Client: My target is a UPF0033 domain-containing protein from Candidatus Lokiarchaeota: MSIENLLHYKNMVIRKIDIKGQLCPLTFVYTKLALEELNKDDLLEVELDFLPAIKNIPENCKRQGLAELVEVRELNKNRDIYELVLKKL

My starting design is an antibody Fv, numbered sequentially along each chain: VH: EVKLVESGGGLVQPGGSLKLSCATSGFNVGDADLYWVRQNSEKRLEWVAFIIGKRDASFYADIVKGRFTISRDNAKNTLYLQMSRLKSEDTAMYYCTRLLTYYDEEISEYGLKIDWGQGTLVTVSA VL: DIQMTQTTSSLSASLGDRVTISCRASQDIWDMLNWYQQKPDGTVKLLIFYASNLESGVPSRFSGSGSGTDYSLTISNLEQEDIATYFCQQAYDLHLTFGGGTKLEIL

Modelled complex:
Amino acid sequence: MSIENLLHYKNMVIRKIDIKGQLCPLTFVYTKLALEELNKDDLLEVELDFLPAIKNIPENCKRQGLAELVEVRELNKNRDIYELVLKKL
Amino acid sequence: EVKLVESGGGLVQPGGSLKLSCATSGFNVGDADLYWVRQNSEKRLEWVAFIIGKRDASFYADIVKGRFTISRDNAKNTLYLQMSRLKSEDTAMYYCTRLLTYYDEEISEYGLKIDWGQGTLVTVSA
Amino acid sequence: DIQMTQTTSSLSASLGDRVTISCRASQDIWDMLNWYQQKPDGTVKLLIFYASNLESGVPSRFSGSGSGTDYSLTISNLEQEDIATYFCQQAYDLHLTFGGGTKLEIL
């Protein structure tokens, strides 16, 4: 592990969940549960295939003060698979 | 065949306690996403609590937080609602419901099923 | 919480009619709107999920439409069995909320 990676590790944790096949509001429920296991500034990567959740999850996170959206990644456009990167607040 | 049968309702004084049961068949209660929903005398429906099937996590409406506890017994395939410090506004028909989401690969569409029990009446009266 | 409003509390119609029941949300709910039918005996079933998707086994004379904050349930060719109370419910927020219901009566 490099010095840069060690310093990053000390300040931030990255967690990943897979919620493909889930629909609203369960998409947000699983995201919320994962965020509640994290500390401030940790990152959560959320893989999903229910397109409305791309909007729903960040809006619910913002309204509840849980996290902010950092990035939306397109993992497989043909299969509608995306990843949200959320920073725990 | 999915079935949900509520029981345990009755007449109770304010400040009292009651434990509702929802006996289920046709699915595993431990894998299911389950809700308690209530309907008051004015016919208004309110969500009360839910428990998610793949995690041991539960969520509550603000009006019942700290007074009600949702739980399940996987061996008995039964969902429970423990109610404490009951108030007159808790008077309602209590329904147990199951939410099932799935993906139908034949039509490339998501599906949703929501199954309701028949309800059990809770009356909180002096 | 997201408030759901059904301004029409009761509605009378004749067999064969087309009726529309309205539901309004206090904020955009992105089509995460379900419709339920509660029969007079108290039994409840899902009719429409996510604004416009017809649940399996529900007659095609039922349909849902709308977006944003304004949603509608339409019943075409009204039948006697459609006597019921109809509730909308948002599924956008974890704290699920229901409209006040619209009772449908057949003249």
């Amino acid at each position: 592990m490099s010095i840069e990676n060690l310093l990053h590790y000390k300040n931030m944790v990255i967690r990943k969940i897979d919620i493909k096949g889930q629909l609203c509001p369960l998409t947000f429920v699983y995201t919320k549960l994962a965020l509640e296991e994290l500390n401030k500034d940790d990152l959560l990567e959320v893989e999903l295939d229910f397109l409305p959740a791309i909007k729903n999850i960040p809006e619910n996170c913002k309204r509840q003060g849980l996290a902010e959206l950092v990035e939306v990644r397109e993992l497989n456009k043909n299969r509608d698979i995306y990843e949200l990167v959320l920073k725990k607040l | 065949e999915v079935k949900l049968v509520e029981s345990g309702g009755g007449l109770v004084q304010p400040g009292g306690s009651l434990k509702l049961s929802c006996a289920t068949s046709g699915f595993n209660v431990g894998d299911a996403d389950l809700y308690w929903v209530r309907q008051n005398s004015e016919k208004r429906l309110e969500w009360v609590a839910f428990i998610i099937g793949k995690r041991d996590a539960s969520f509550y409406a603000d009006i019942v937080k700290g007074r009600f506890t949702i739980s399940r017994d996987n061996a008995k395939n039964t969902l429970y609602l423990q109610m404490s410090r009951l108030k007159s506004e808790d008077t309602a028909m209590y329904y147990c419901t199951r939410l099932l989401t799935y993906y139908d690969e034949e039509i490339s569409e998501y599906g949703l099923k929501i199954d309701w029990g028949q309800g059990t009446l809770v009356t909180v009266s002096a | 919480d997201i408030q759901m409003t059904q301004t029409t509390s009761s509605l009378s119609a004749s067999l064969g009619d087309r009726v529309t029941i309205s539901c309004r949300a206090s904020q955009d709910i992105w089509d995460m709107l379900n419709w339920y039918q509660q029969k007079p005996d108290g039994t409840v079933k899902l009719l429409i999920f996510y604004a416009s998707n017809l649940e399996s086994g529900v007659p095609s004379r039922f349909s849902g439409s709308g977006s944003g904050t304004d949603y509608s349930l339409t019943i075409s060719n009204l039948e006697q069995e459609d006597i019921a109370t109809y509730f909308c419910q948002q599924a956008y927020d974890l704290h699920l909320t229901f409209g006040g219901g619209t009772k449908l009566e057949i003249l």

How does it sit?

Consultant: The structures are computed, not measured, so every binding effect is a prediction. Heavy-chain CDR-H2 covers the target's helical V29, Y30 and L33, while CDR-H3 reaches its loop residues G21, L23, D49 and F50. Light-chain CDR-L1 and CDR-L2 also meet the target's F50, and CDR-L3 faces its polar, helical N56, E59 and R63. We compare each design with the incumbent, the best so far.

Client: Is the heavy-chain R55K design a stronger binder than the incumbent?

Consultant: No, it is predicted to be equivalent. Lysine keeps this CDR-H2 position against the target's Y30 and L33 but loses arginine's salt bridge to E37, which suggests the bridge is dispensable.

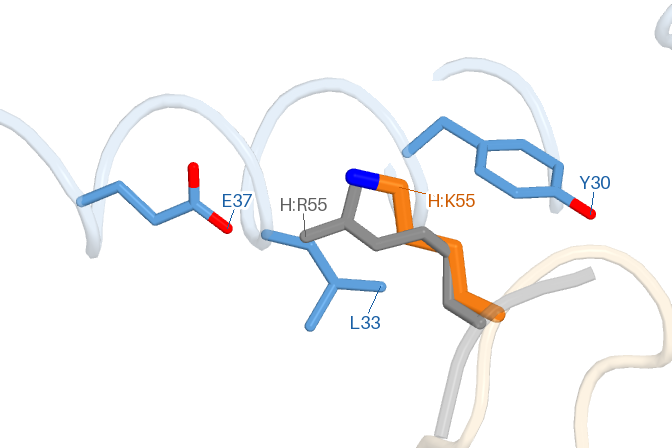
Heavy-chain R55K beside target Y30, L33 and E37, with the old side chain gray, the new one orange and the target blue. Only one of the repeated predictions is pictured each time, with dashes for its possible hydrogen bonds; a bond that most other predictions lack is treated as absent in the text.

Client: Does heavy-chain L99I make it stickier?

Consultant: No, about equally sticky in the model. This CDR-H3 position loses its hold on the target's L26. Elsewhere, light-chain L96 meets target P25 and heavy-chain T101 hydrogen-bonds to target G21's backbone, perhaps compensating.

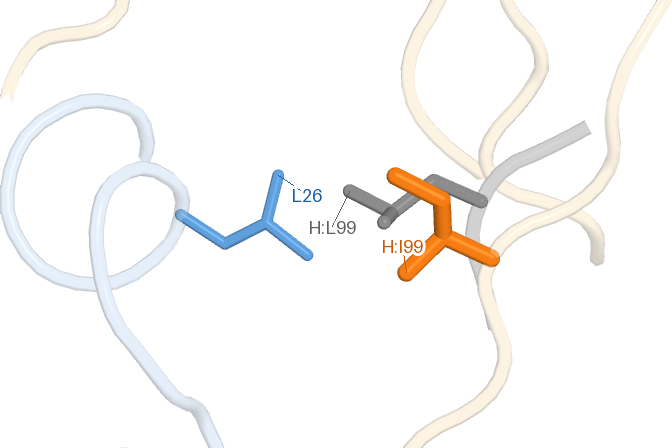
Heavy-chain L99I near target L26.

Client: Could you check whether heavy-chain L99E with light-chain Y92F gives the target a stronger partner?

Consultant: An equivalent one, by prediction. Glutamate only grazes the target's L26. In CDR-L3, phenylalanine lacks the hydroxyl that bonds to target E59, but it lies against N56, E59 and N60, and its backbone bonds to both asparagines.

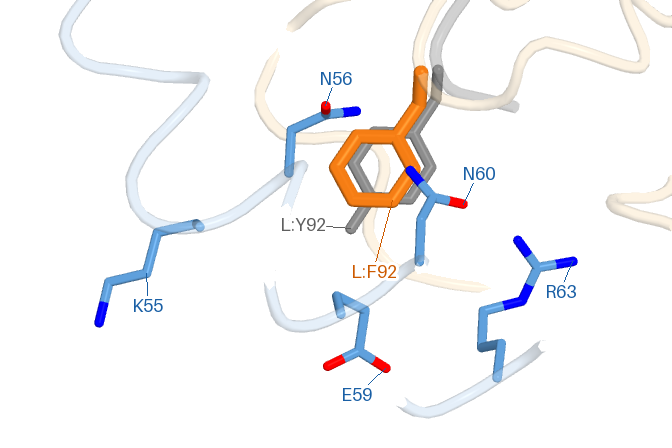
Light-chain Y92F among target K55, N56, E59, N60 and R63.

Client: Would I regret ordering heavy-chain I52P?

Consultant: Not really; predicted binding is unchanged. Proline in CDR-H2 keeps the target's V29 and Y30 but lets go of L33. Heavy-chain D33 gains a hydrogen bond to target Y30, while heavy-chain R55 loses its salt bridge.

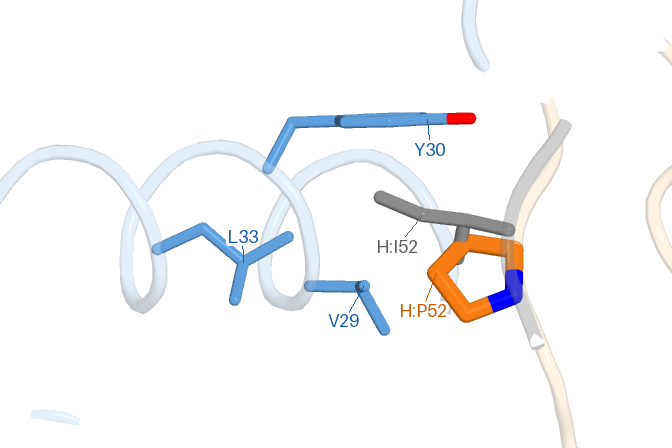
Heavy-chain I52P beside target V29, Y30 and L33.

Client: What do light-chain Y50L and L94I do to binding?

Consultant: Nothing notable; modelled binding holds steady. Leucine in CDR-L2 still rests on the target's L23 and F50, without tyrosine's hydrogen bond to the C24 backbone. Isoleucine in CDR-L3 keeps touching target V29. Nonpolar contact may be enough at both sites.

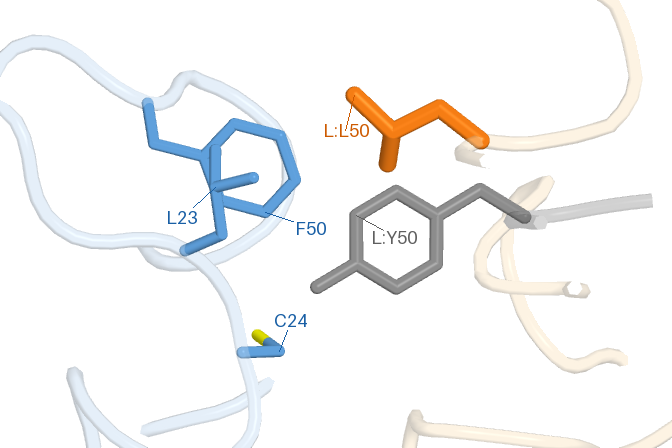
Light-chain Y50L beside target L23, C24 and F50.

Client: Is heavy-chain R55F a stronger binder?

Consultant: No, the prediction is level. The ring covers the target's Y30 and L33, as arginine does, and giving up the charge that pairs with E37 has no evident cost.

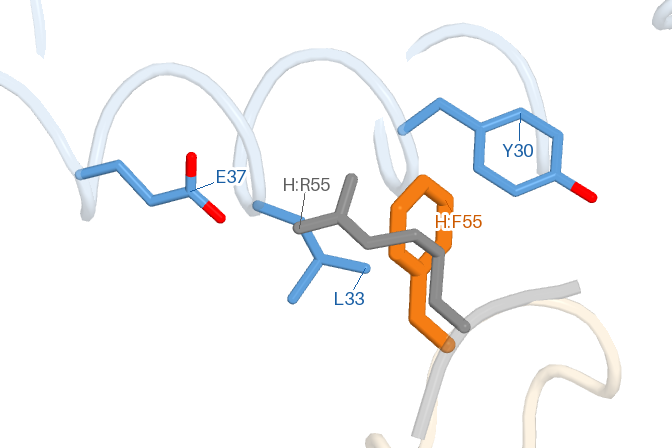
Heavy-chain R55F with target Y30, L33 and E37.

Client: Does heavy-chain I52S make it stickier?

Consultant: No, it should be about as sticky, going by the model. Little serine only brushes the target's V29, Y30 and L33, where isoleucine fits snugly. As with proline, heavy-chain D33 gains a bond to target Y30, which may offset the loss.

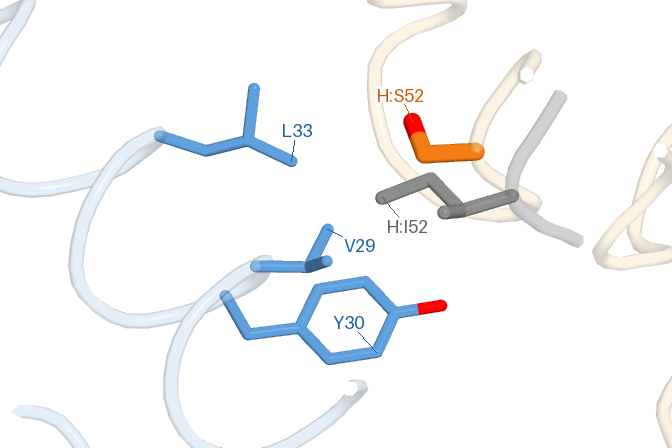
Heavy-chain I52S near target V29, Y30 and L33.

Client: Would heavy-chain G111A give the target a stronger partner?

Consultant: No, an equivalent one is expected. This CDR-H3 glycine hardly reaches the target's L23, and alanine makes no lasting contact, so little changes.

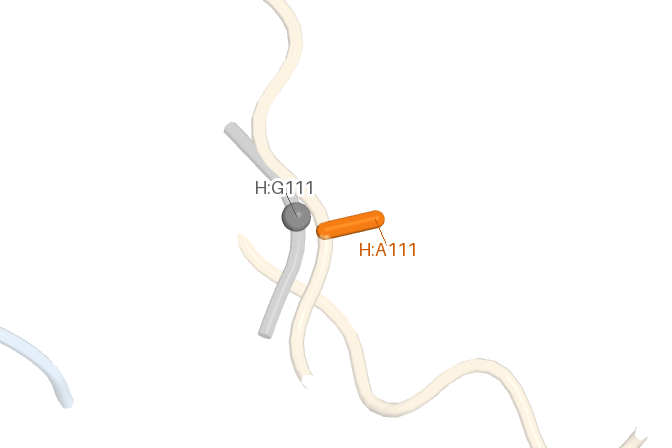
Heavy-chain G111A, with no target residue close enough to draw.

Client: Would I regret ordering light-chain A91G with Y92D?

Consultant: Not really; computed binding stays put. In CDR-L3, glycine skims the target's C24 and P25 just as alanine does. Aspartate gives up the bond to target E59 but hydrogen-bonds to N56 and takes over the R63 salt bridge from light-chain D93, which turns to target Q64. It looks like an even exchange.

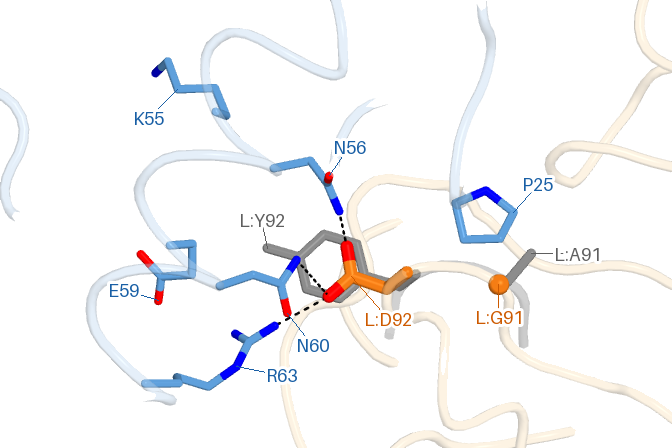
Light-chain Y92D and A91G with target P25, K55, N56, E59, N60 and R63.

Client: What does heavy-chain R55Y do to binding?

Consultant: Predicted binding holds steady. Tyrosine also lies on the target's Y30 and L33 without the E37 bridge. A long or aromatic side chain seems sufficient here, charged or not.

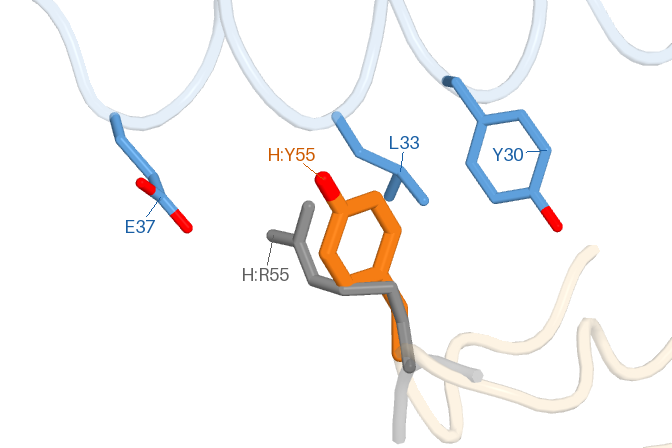
Heavy-chain R55Y beside target Y30, L33 and E37.

Client: Is the design with heavy-chain G111Y and light-chain D93N a stronger binder?

Consultant: Yes, it is predicted to be stronger and becomes the incumbent. Asparagine in CDR-L3 trades the salt bridge with target R63 for hydrogen bonds to N56 and N60, a natural pairing of amides. The tyrosine finds no steady contact, and heavy-chain D33 leaves target L26. The new bonds are a plausible cause, but neither mutation is tested alone.

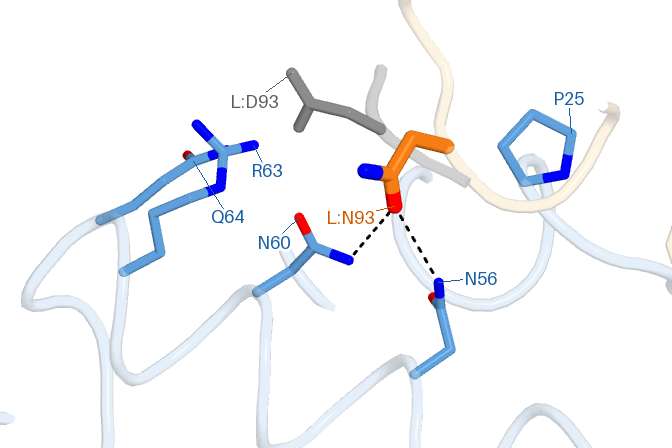
Light-chain D93N among target P25, N56, N60, R63 and Q64.

Client: Do heavy-chain E105V and Y110W make it stickier?

Consultant: No, far less sticky by prediction, and the complex can't be modelled reliably. In the incumbent's CDR-H3, E105 forms a salt bridge with target R79, while Y110 nestles against target G21, L23 and F50 and hydrogen-bonds to D49. Valine removes the charge, and tryptophan is bulkier and lacks the hydroxyl. Either could be responsible.

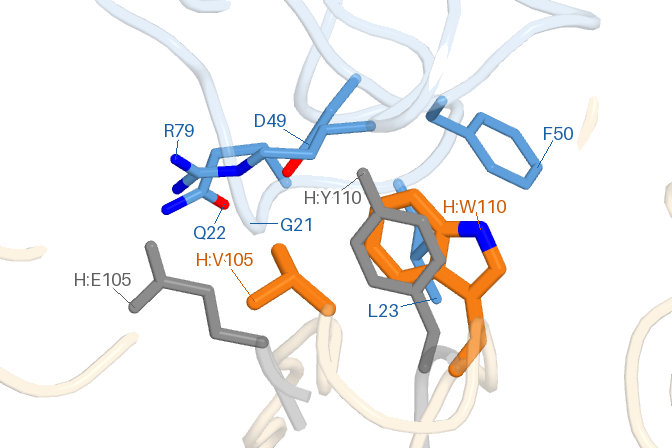
Heavy-chain Y110W and E105V with target G21, Q22, L23, D49, F50 and R79.

Client: Could you check whether heavy-chain Y103E with light-chain Y92F makes a stronger partner?

Consultant: A far weaker one is predicted, again without a trustworthy pose. Heavy-chain Y103, in CDR-H3, normally lies on target G21, and light-chain Y92 bonds to target E59. Since Y92F is tolerated in the earlier pairing, I suspect the swap of a ring for an acid, though this design can't separate them.

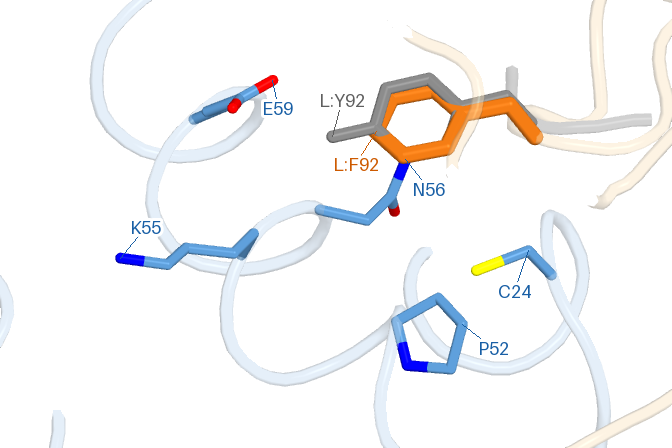
Light-chain Y92F laid onto the earlier design's pose, with target C24, P52, K55, N56 and E59.

Client: Would I regret ordering heavy-chain T101Q?

Consultant: No, it improves predicted binding and joins the incumbent. Threonine in CDR-H3 contacts the target's L23, while the longer glutamine spans both L23 and L26. That reach seems to outweigh heavy-chain Y110 losing its hydrogen bonds to target D49.

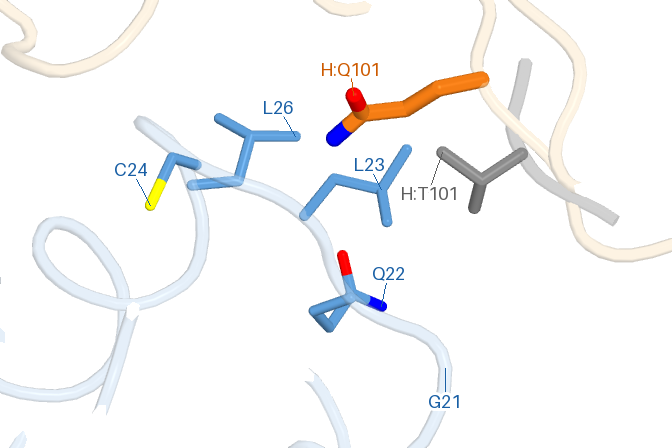
Heavy-chain T101Q beside target G21, Q22, L23, C24 and L26.

Client: What does light-chain D31Y do to binding?

Consultant: Nothing notable in the prediction. Aspartate in CDR-L1 has no regular partner, whereas tyrosine settles on target P52, and heavy-chain Q101 gains a bond to target C24's backbone. But heavy-chain I52 and L99 release target L33 and L26 respectively, perhaps cancelling the gains.

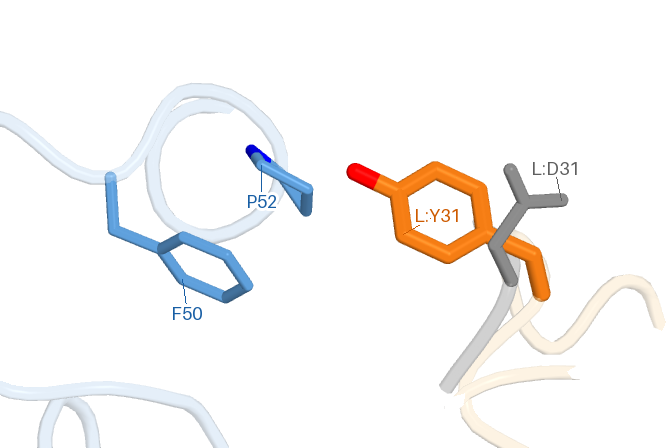
Light-chain D31Y near target F50 and P52.

Client: Is heavy-chain Y110T with light-chain Y92F a stronger binder?

Consultant: No, it is predicted to be far weaker. Threonine still touches the target's L23, and phenylalanine keeps N56 while losing the hydrogen bond to E59. Some contacts even appear elsewhere, so the contacts don't explain so large a drop. Both designs replacing heavy-chain Y110 fare badly, but each carries another mutation.

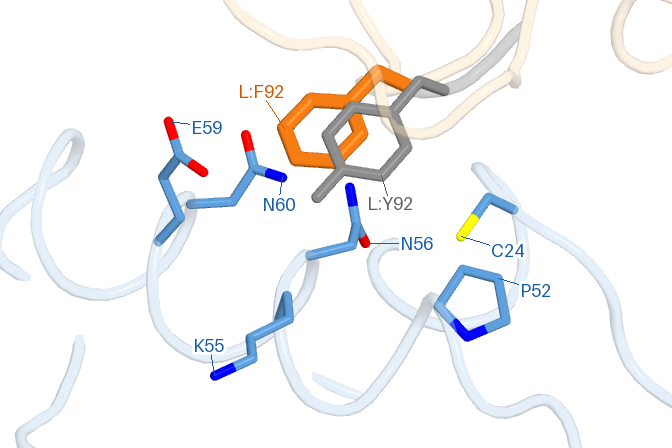
Light-chain Y92F with target C24, P52, K55, N56, E59 and N60.

Client: Does light-chain A91D make it stickier?

Consultant: Yes, stickier in the model, so the incumbent takes it on. Like alanine, aspartate only skims the target's C24 and P25. Heavy-chain Q101 gains a hydrogen bond to target C24's backbone, while heavy-chain L99 leaves target L26. The benefit may be indirect, but the same shifts accompany D31Y without a gain, so the cause is unclear.

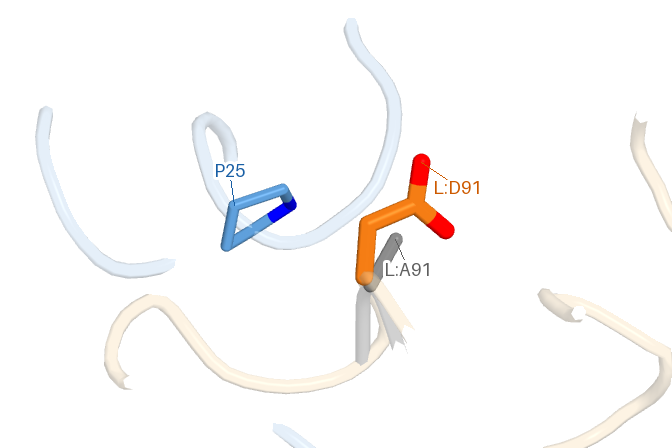
Light-chain A91D near target P25.

Client: Would light-chain Y92W give the target a stronger partner?

Consultant: No, a weaker one is expected. Tryptophan keeps the bonds to target N56 and E59 and reaches K55, but leaves C24. Light-chain N93 loses its bonds to target N56 and N60, and light-chain W30 comes off target P52. The larger ring may unsettle its neighbours.

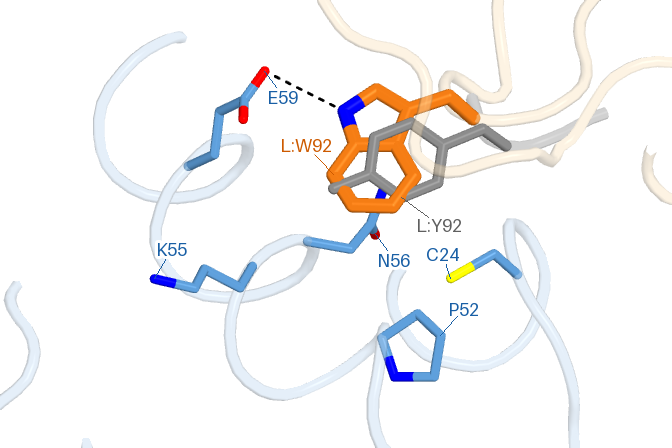
Light-chain Y92W among target C24, P52, K55, N56 and E59.

Client: Which design comes out best overall?

Consultant: The one with heavy-chain T101Q and G111Y plus light-chain A91D and D93N. It has a confidently modelled interface and is predicted to bind far better than the start: VH: EVKLVESGGGLVQPGGSLKLSCATSGFNVGDADLYWVRQNSEKRLEWVAFIIGKRDASFYADIVKGRFTISRDNAKNTLYLQMSRLKSEDTAMYYCTRLLQYYDEEISEYYLKIDWGQGTLVTVSA VL: DIQMTQTTSSLSASLGDRVTISCRASQDIWDMLNWYQQKPDGTVKLLIFYASNLESGVPSRFSGSGSGTDYSLTISNLEQEDIATYFCQQDYNLHLTFGGGTKLEIL

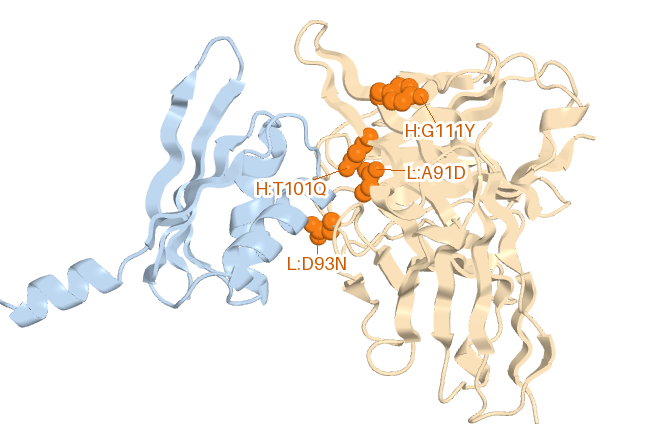
The final complex, target pale blue and binder pale orange, with side chains that differ from the start as orange spheres.

Client: So what does this target want from a binder?

Consultant: The predictions favor covering its loop residues L23, C24 and F50 with heavy-chain Y110 and light-chain M32 and Y50, though leucine appears to serve at the last. They favor glutamine at heavy-chain 101, long enough to lie on target L23 and bond to the C24 backbone.

At the target's N56, E59 and N60, they favor hydrogen-bonding partners: light-chain Y92 and N93, with W30 on target P52. Light-chain D91 helps for unclear reasons, and heavy-chain Y111 has no separately established role.

The target's V29, Y30 and L33 take mostly nonpolar cover from heavy-chain I52, R55, A57 and F59. Positions 52 and 55 tolerate varied substitutions, and the salt bridge to target E37 seems optional.

The predictions argue against tryptophan at light-chain 92 and, less certainly because those mutations come in pairs, against replacing heavy-chain Y103, E105 or Y110.